Q: The target is the tetracyclin repressor-like C-terminal domain-containing protein from Protofrankia.

Target sequence: MQHFGSKEALFQAASAIDFDLAGCLPGPPDELGGRVLSYLLQQLDKQPDAMLATLRSMLTHEQAAEAVRYAFLDDGAVKIAGALDGDEAALRSGLICTLLVGLIVTRHLLKIDEVEQASPERLIALLEPCLLPLLRGDNTPAAVGSG

Starting minibinder: MRRSRFRREVRRLRRKLDRYMRRHGFSRNERDFIMELFRVRARDAADGGSSTSRRQLRAIKRVVDAA

This is the structural model for those sequences.
Amino acid sequence: MQHFGSKEALFQAASAIDFDLAGCLPGPPDELGGRVLSYLLQQLDKQPDAMLATLRSMLTHEQAAEAVRYAFLDDGAVKIAGALDGDEAALRSGLICTLLVGLIVTRHLLKIDEVEQASPERLIALLEPCLLPLLRGDNTPAAVGSG
Amino acid sequence: MRRSRFRREVRRLRRKLDRYMRRHGFSRNERDFIMELFRVRARDAADGGSSTSRRQLRAIKRVVDAA
């Protein structure tokens, strides 16, 4: 029994990313991407400092990286995958979350001028169509399982 | 009254958190990171009454009090 459990518990409590996609899941399937993007952008505008601090620290602190991985991959992507049909739902969901993390990084950490200055509505309008193939699975290669 | 009681509770928790981290071998960088997050959550809970931030502060409290 190691005290790393106690240290781990504190890191989880303090570095938890307040990002729960459960409320986004109900609704028309084709609009799921828009709901997720809207939720993400709204959360960042309301409480950016704690999430951004954890994201900045993920490159230098293993526990911060674990919190980011949990929020977007072990929890977020799993919830999205449960709402998807078709092959490779877990991979497609992880790629959707890749776009979400990339948006956070470019808009709030790197602060690329065009991305930072764009309205949330414009970002959703441009990004939502990009998510549809991943949500529908239309572009998933049919022969992936063959080898 | 609620605001002053909350501020006293936050200060008490901050001291417990600092002692907990030093006792459990957190490095200085780890302590600074955790303390930064704690301050952000305390500010959010005070200013807007954020239930999420209050819940997260209680989770921290449960960890440091259980040790």

A: All structures and binding effects discussed here are computed, and none has been measured.

Q: What happens with p.Thr52Phe and p.Ile60Glu, both in the binder's third helix?

A: The mutant comes out ahead in the prediction and becomes the incumbent, the best design so far. Thr52 touches only target Asp18, whereas the larger Phe52 ring also covers Ala16 and Ile17 in that loop. Glu60 keeps the contacts with target Ala13 and Ala14 and adds Leu10, while binder Ile34 loses Ala14. Broader nonpolar coverage may explain the gain, but neither mutation is isolated.

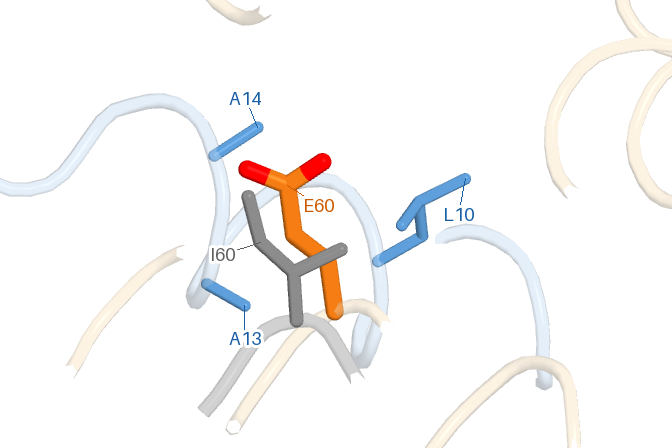
Binder p.Ile60Glu beside target Leu10, Ala13 and Ala14, with the old side chain gray, the new one orange and target residues blue. Dashes in these pictures mark polar contacts in a single prediction; the description keeps to bonds found in a majority of the models.

Q: What about p.Met21Gly in the first helix with p.Arg41His in the second?

A: The pair is computed to be unfavorable and is dropped. Met21 rests against target Leu10, a contact glycine cannot keep. Arg41 hydrogen-bonds to the backbone of target Ala14 and Ala16, while His41 only grazes Ala14 and Ala50. Either loss could matter, and glycine may also loosen the helix.

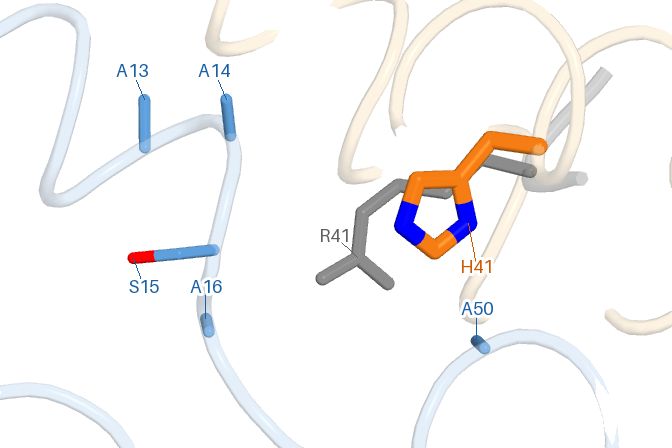
Binder p.Arg41His near target Ala14, Ala16 and Ala50.

Q: How does p.Arg43Tyr fare, in the second helix?

A: Predicted binding is essentially unchanged, so the incumbent stays. Arg43 forms a salt bridge with target Asp49, which tyrosine merely brushes, and binder Ile34 regains target Ala14. The bridge appears dispensable.

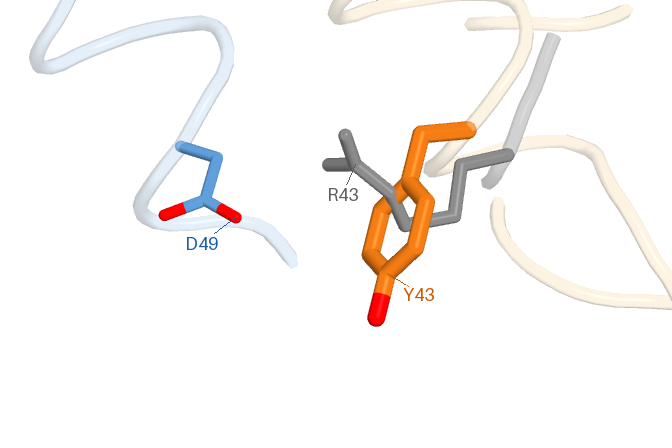
Binder p.Arg43Tyr beside target Asp49.

Q: And p.Phe33Tyr in the second helix with p.Val63Ile in the third?

A: The modelled interaction gets stronger, and both mutations are carried forward. Tyr33 still lies against target Phe11, Ser57, His61 and Ala64, adds Gln63, and hydrogen-bonds to Ser15 and the Ala64 backbone. A hydroxyl plausibly suits this partly polar site. Ile63 keeps target Ala9 but loses Leu10. Elsewhere, binder Val40 reaches target Ala53, binder Asp44 bonds to the target Ala50 backbone, and binder Glu60 leaves target Ala13, so the credit cannot be assigned.

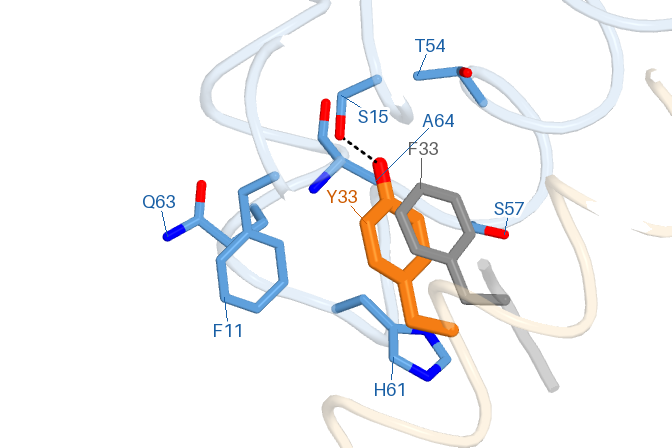
Binder p.Phe33Tyr among target Phe11, Ser15, Ser57, His61 and Ala64.

Q: What do p.Tyr20Phe in the first helix and p.Arg43Gly do?

A: They make no real difference to the prediction and are not kept. Phe20 preserves the packing on target Leu10 and adds Ser6. Arg43 has only a glancing contact with target Asp49 in this incumbent, and glycine has none. Neither the hydroxyl nor the arginine seems essential.

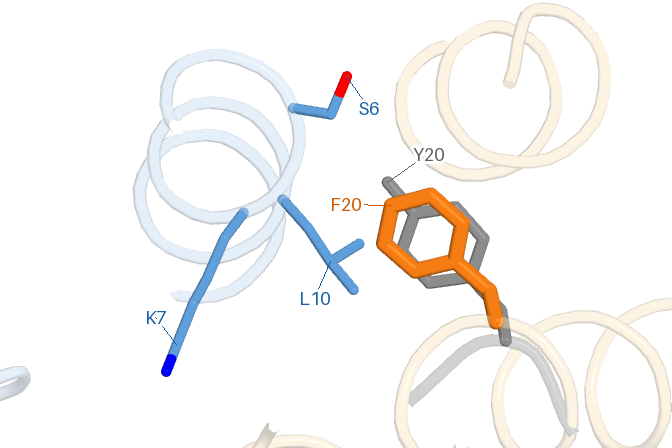
Binder p.Tyr20Phe near target Ser6, Lys7 and Leu10.

Q: What comes of p.Leu17Phe in the first helix with p.Arg41Pro?

A: This mutant falls far behind in the prediction and is discarded. It has no reliable placement on the target, so its contacts are unknown. In the incumbent, Leu17 touches target Leu10, while Arg41 bonds to the backbone of target Ala14 and Ala16 and touches Ala50. Proline cannot make those bonds and may disrupt the helix, though the bulkier Phe17 could also contribute.

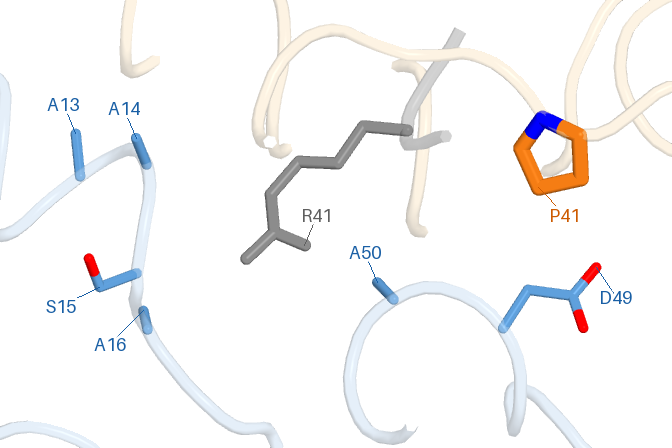
Binder p.Arg41Pro, laid onto the earlier design's pose, near target Ala14, Ala16 and Ala50.

Q: How about p.Phe26Tyr, in the loop after the first helix, with p.Gln56Gly in the third helix?

A: The mutant is predicted to bind much more weakly, and the incumbent stands. Tyr26 meets target Lys7, Leu10 and Phe11 just as phenylalanine does. Gly56, however, loses glutamine's hydrogen bond to the target Ala13 backbone. Binder Arg41 also trades its bond to target Ala16 for packing on Ala14, and binder Glu60 leaves Ala14. Losing glutamine is a plausible cause, but the added hydroxyl cannot be cleared.

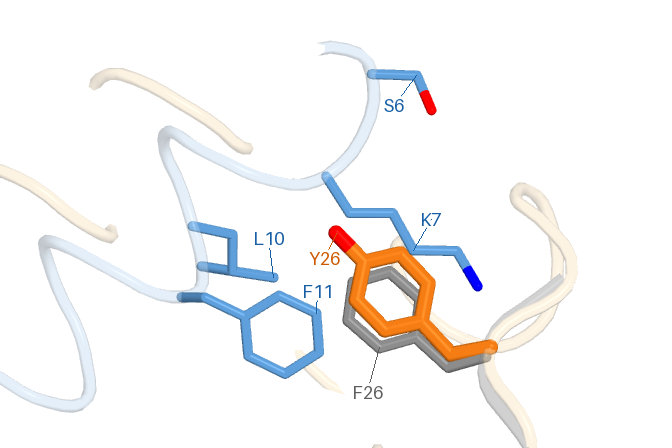
Binder p.Phe26Tyr against target Lys7, Leu10 and Phe11.

Q: What is the effect of p.Asp47Arg, in the loop after the second helix?

A: It is expected to hurt and is set aside. Neither side chain has a stable target contact, so the cause is unclear. Binder Val40 loses target Ala53 and binder Asp44 loses its bond to the target Ala50 backbone, suggesting an indirect shift of the neighboring helix.

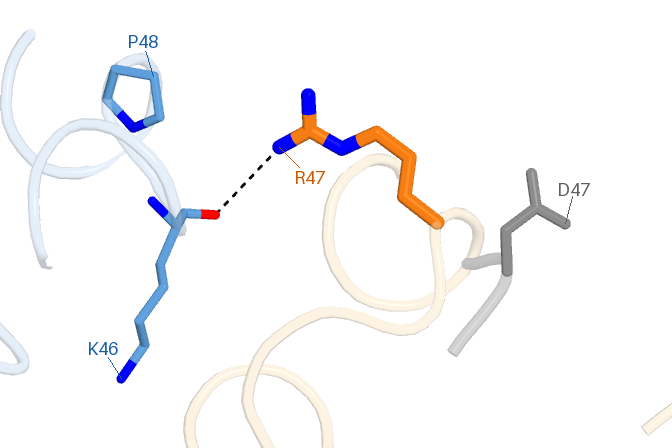
Binder p.Asp47Arg near target Lys46 and Pro48, with the old binder laid onto the new pose.

Q: What does p.Phe52Tyr do?

A: The modelled interaction gets much weaker, so Phe52 stays. Tyrosine hydrogen-bonds to the target Ala16 backbone and retains Asp18, but gives up the packing on Ala16 and Ile17; binder Arg41 picks up target Ala14. Accommodating the hydroxyl may pull the ring off a nonpolar surface worth more than the new bond.

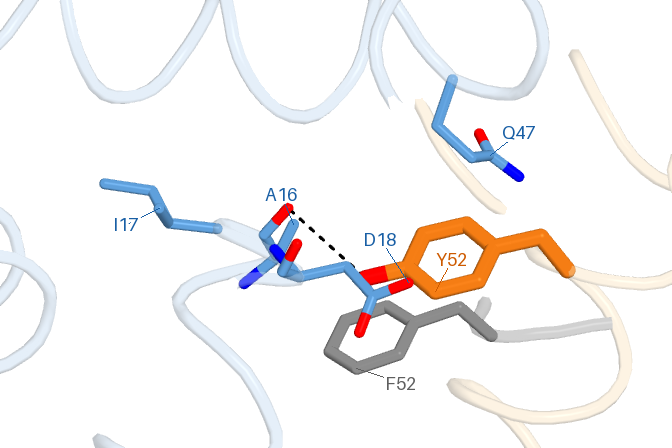
Binder p.Phe52Tyr beside target Ala16, Ile17 and Asp18.

Q: And p.Val40Ala, in the second helix?

A: It is computed to be highly favorable and gives a new incumbent. Valine touches target Asp49, Ala50 and Ala53, while alanine keeps only Asp49 and Ala50. The contacts alone do not explain the gain. A small side chain may let the helices sit closer, and alanine favors helix formation more than branched valine does.

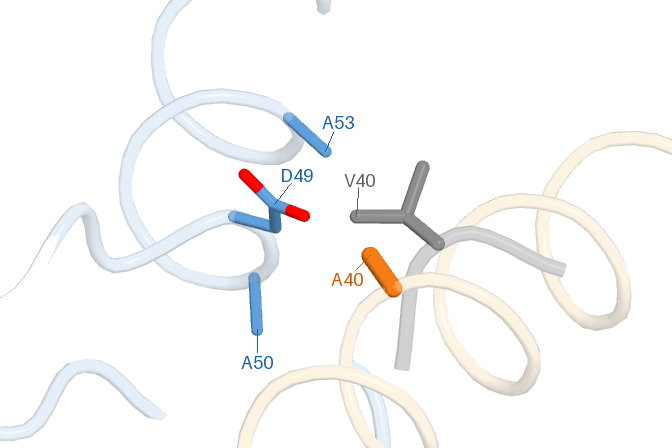
Binder p.Val40Ala facing target Asp49, Ala50 and Ala53.

Q: Where does p.Tyr33Thr land?

A: It comes out behind in the prediction, and Tyr33 is retained. Threonine still touches target Phe11 and His61 but loses Ser57, Ala64 and the hydrogen bond to Ser15. Binder Ala40 also loses target Ala50. Threonine's hydroxyl apparently cannot replace an aromatic ring's reach.

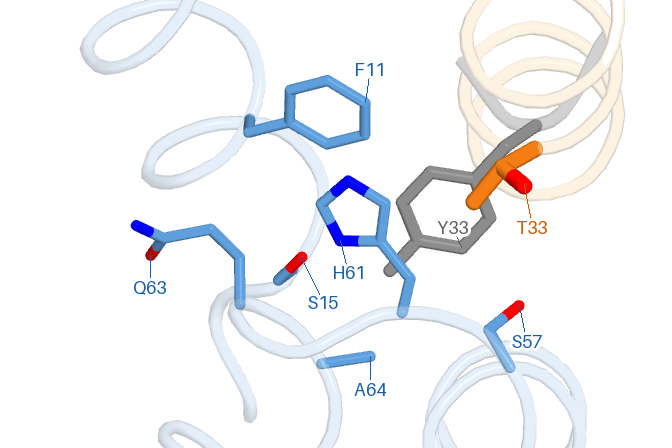
Binder p.Tyr33Thr among target Phe11, Ser15, Ser57, His61 and Ala64.

Q: What about p.Gly48Tyr, in the loop before the third helix, with p.Glu60Ile?

A: Together they are expected to hurt, and the incumbent holds. Tyr48 packs against and hydrogen-bonds to target Gln47, where glycine has no lasting contact. Ile60 touches target Leu10 and Ala14, as glutamate does. These contacts do not account for the decline; perhaps the loop needs glycine's backbone freedom.

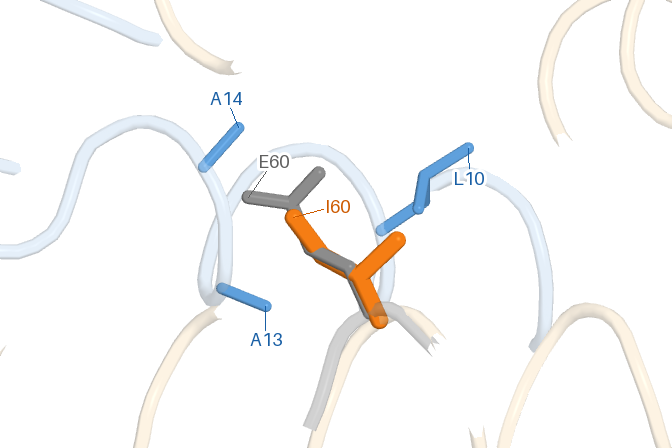
Binder p.Glu60Ile beside target Leu10, Ala13 and Ala14.

Q: How does p.Asp44Trp fare, late in the second helix?

A: It is computed to be very unfavorable and is dropped. Asp44 touches target Pro48 and Asp49 and hydrogen-bonds to the backbone of Asp49 and Ala50, despite Asp49's like charge. Tryptophan abandons this for target Lys46 and Gln47. Binder Glu36 gains target Ala53 and a salt bridge to Arg56, binder Leu37 swaps target Ser15 for Ala50, and binder Arg41 loses Ala50. The aspartate probably anchors this end of the interface.

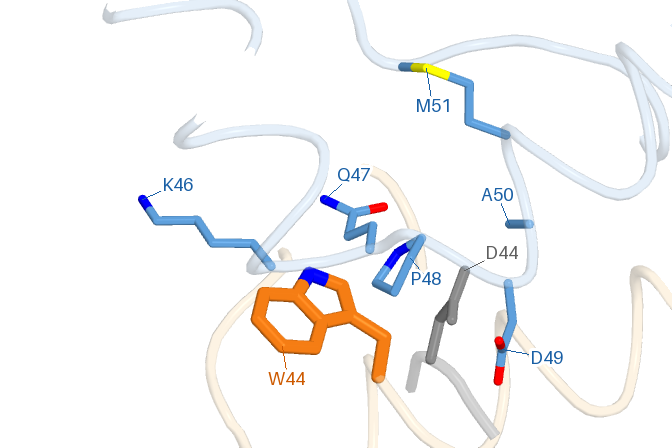
Binder p.Asp44Trp near target Lys46, Gln47, Pro48, Asp49 and Ala50.

Q: What follows from p.Phe52Ala with p.Ile63Val?

A: The mutant is predicted to bind more weakly and is not kept. Ala52 retains target Asp18 but loses Ala16 and Ile17, while Val63 adds target Leu10 to Ala9. Binder Arg55, Gln56 and Glu60 gain contacts with target Asp18, Ala16 and Ala13, respectively, but the second helix loses packing on target Ser15 and Ala50. The decline fits a need for phenylalanine's coverage, without isolating it.

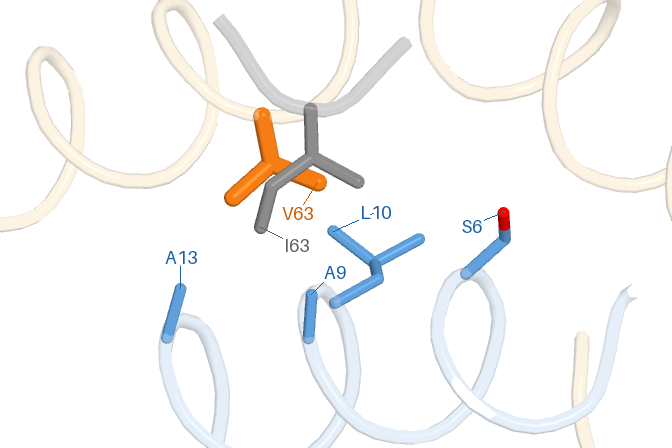
Binder p.Ile63Val near target Ala9, Leu10 and Ala13.

Q: What does p.Phe26Leu change?

A: The prediction stays about level, so Phe26 remains. Leucine keeps target Lys7 and Phe11 but misses Leu10. Binder Met21 also loses Leu10, while binder Glu36 gains a salt bridge to target Arg56. A sizeable nonpolar side chain seems sufficient here.

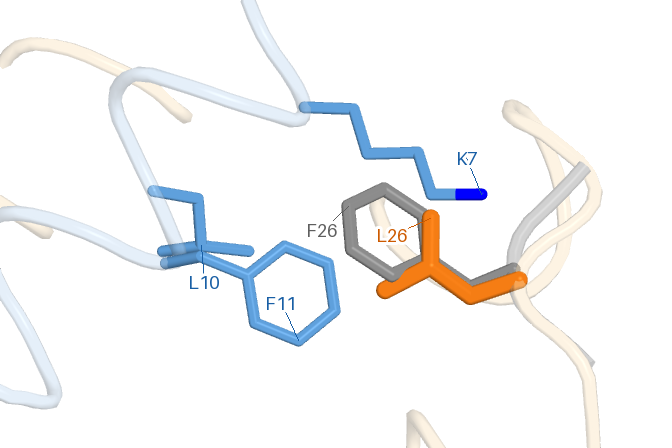
Binder p.Phe26Leu against target Lys7, Leu10 and Phe11.

Q: And p.Tyr20His with p.Leu37Ile, the latter in the second helix?

A: The pair is computed to be roughly neutral, leaving the incumbent in place. His20 replaces packing on target Ser6 and Leu10 with a hydrogen bond to Ser6. Ile37 keeps target Ala53 and Thr54 but loses Ala14 and Ser15. Both positions may be tolerant, or the effects may cancel.

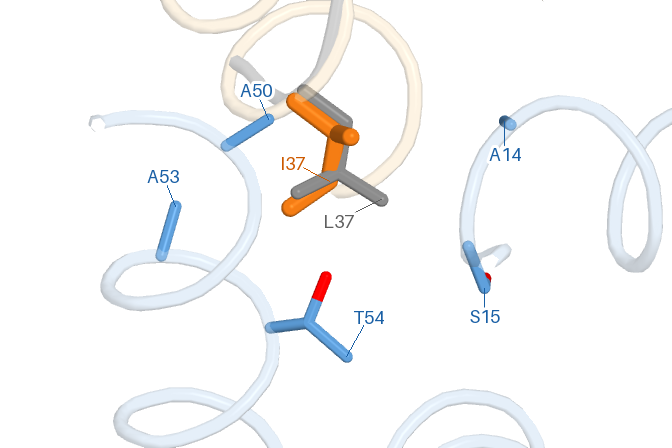
Binder p.Leu37Ile near target Ala14, Ser15, Ala53 and Thr54.

Q: What happens when p.Arg41His is paired with p.Glu60Ile?

A: The combination is expected to help and becomes the incumbent. His41 loses the bond to target Ala16, but keeps the Ala14 backbone bond and Ala50 contact, and now packs on Ala14. Ile60 still meets target Leu10 and Ala14, which should suit an uncharged side chain. Each mutation also appears in an unfavorable pair, so those setbacks may reflect Gly21 and Tyr48, or a different surrounding sequence.

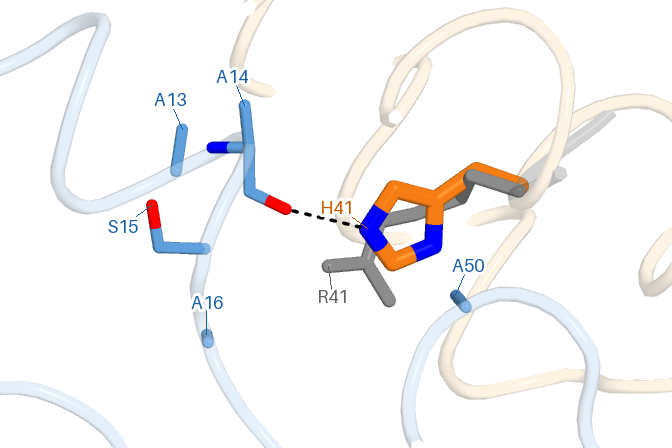
Binder p.Arg41His beside target Ala14, Ala16 and Ala50.

Q: How do p.Ala40Leu and p.Asp44Glu fare?

A: The modelled interaction becomes far weaker, and both are rejected. Leu40 still touches target Asp49 and Ala50. Glu44 keeps the backbone bonds and the like-charge proximity but loses target Pro48. Binder Tyr33 loses its bond to target Ala64, while binder Leu37 and His41 lose target Ala53 and Ala14, respectively. Longer side chains may push the helix away, though either mutation could be responsible.

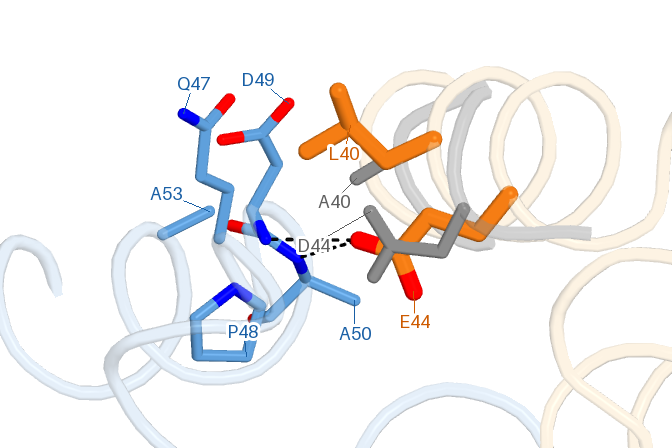
Binder p.Asp44Glu and p.Ala40Leu near target Pro48, Asp49, Ala50 and Ala53.

Q: Which design is best overall?

A: The incumbent carrying p.Phe33Tyr, p.Val40Ala, p.Arg41His, p.Thr52Phe and p.Val63Ile, with Ile60 restored. It is predicted to bind much more tightly than the start, with a confidently modelled interface.

Final sequence: MRRSRFRREVRRLRRKLDRYMRRHGFSRNERDYIMELFRAHARDAADGGSSFSRRQLRAIKRIVDAA

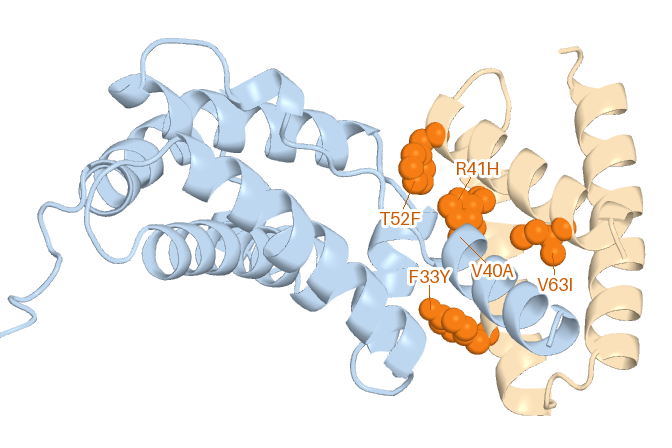
The whole final complex, target pale blue and binder pale orange, with side chains that differ from the start as orange spheres.

Q: What does this target want from a binder?

A: The predictions favor nonpolar coverage of target Leu10, Phe11 and Ala14, supplied by binder Leu17, Met21, Phe26, Ile34, Leu37, Ile60 and Ile63. Single mutations give the clearest guidance: the binder does best with phenylalanine at 52 over target Ala16 and Ile17, tyrosine at 33 reaching target Ser15, small alanine at 40, and short aspartate at 44 bonding to the backbone of target Asp49 and Ala50. Binder His41 and Gln56 add backbone bonds at target Ala14 and Ala13, though their individual value is less certain. Binder positions 20 and 43 appear tolerant.

The predictions disfavor bulk at binder positions 40 and 44, tyrosine at 52, threonine at 33 and arginine at 47. On the weaker evidence of paired mutations, they also argue against proline or glycine replacing helical contact residues, and against replacing the loop's Gly48 with tyrosine.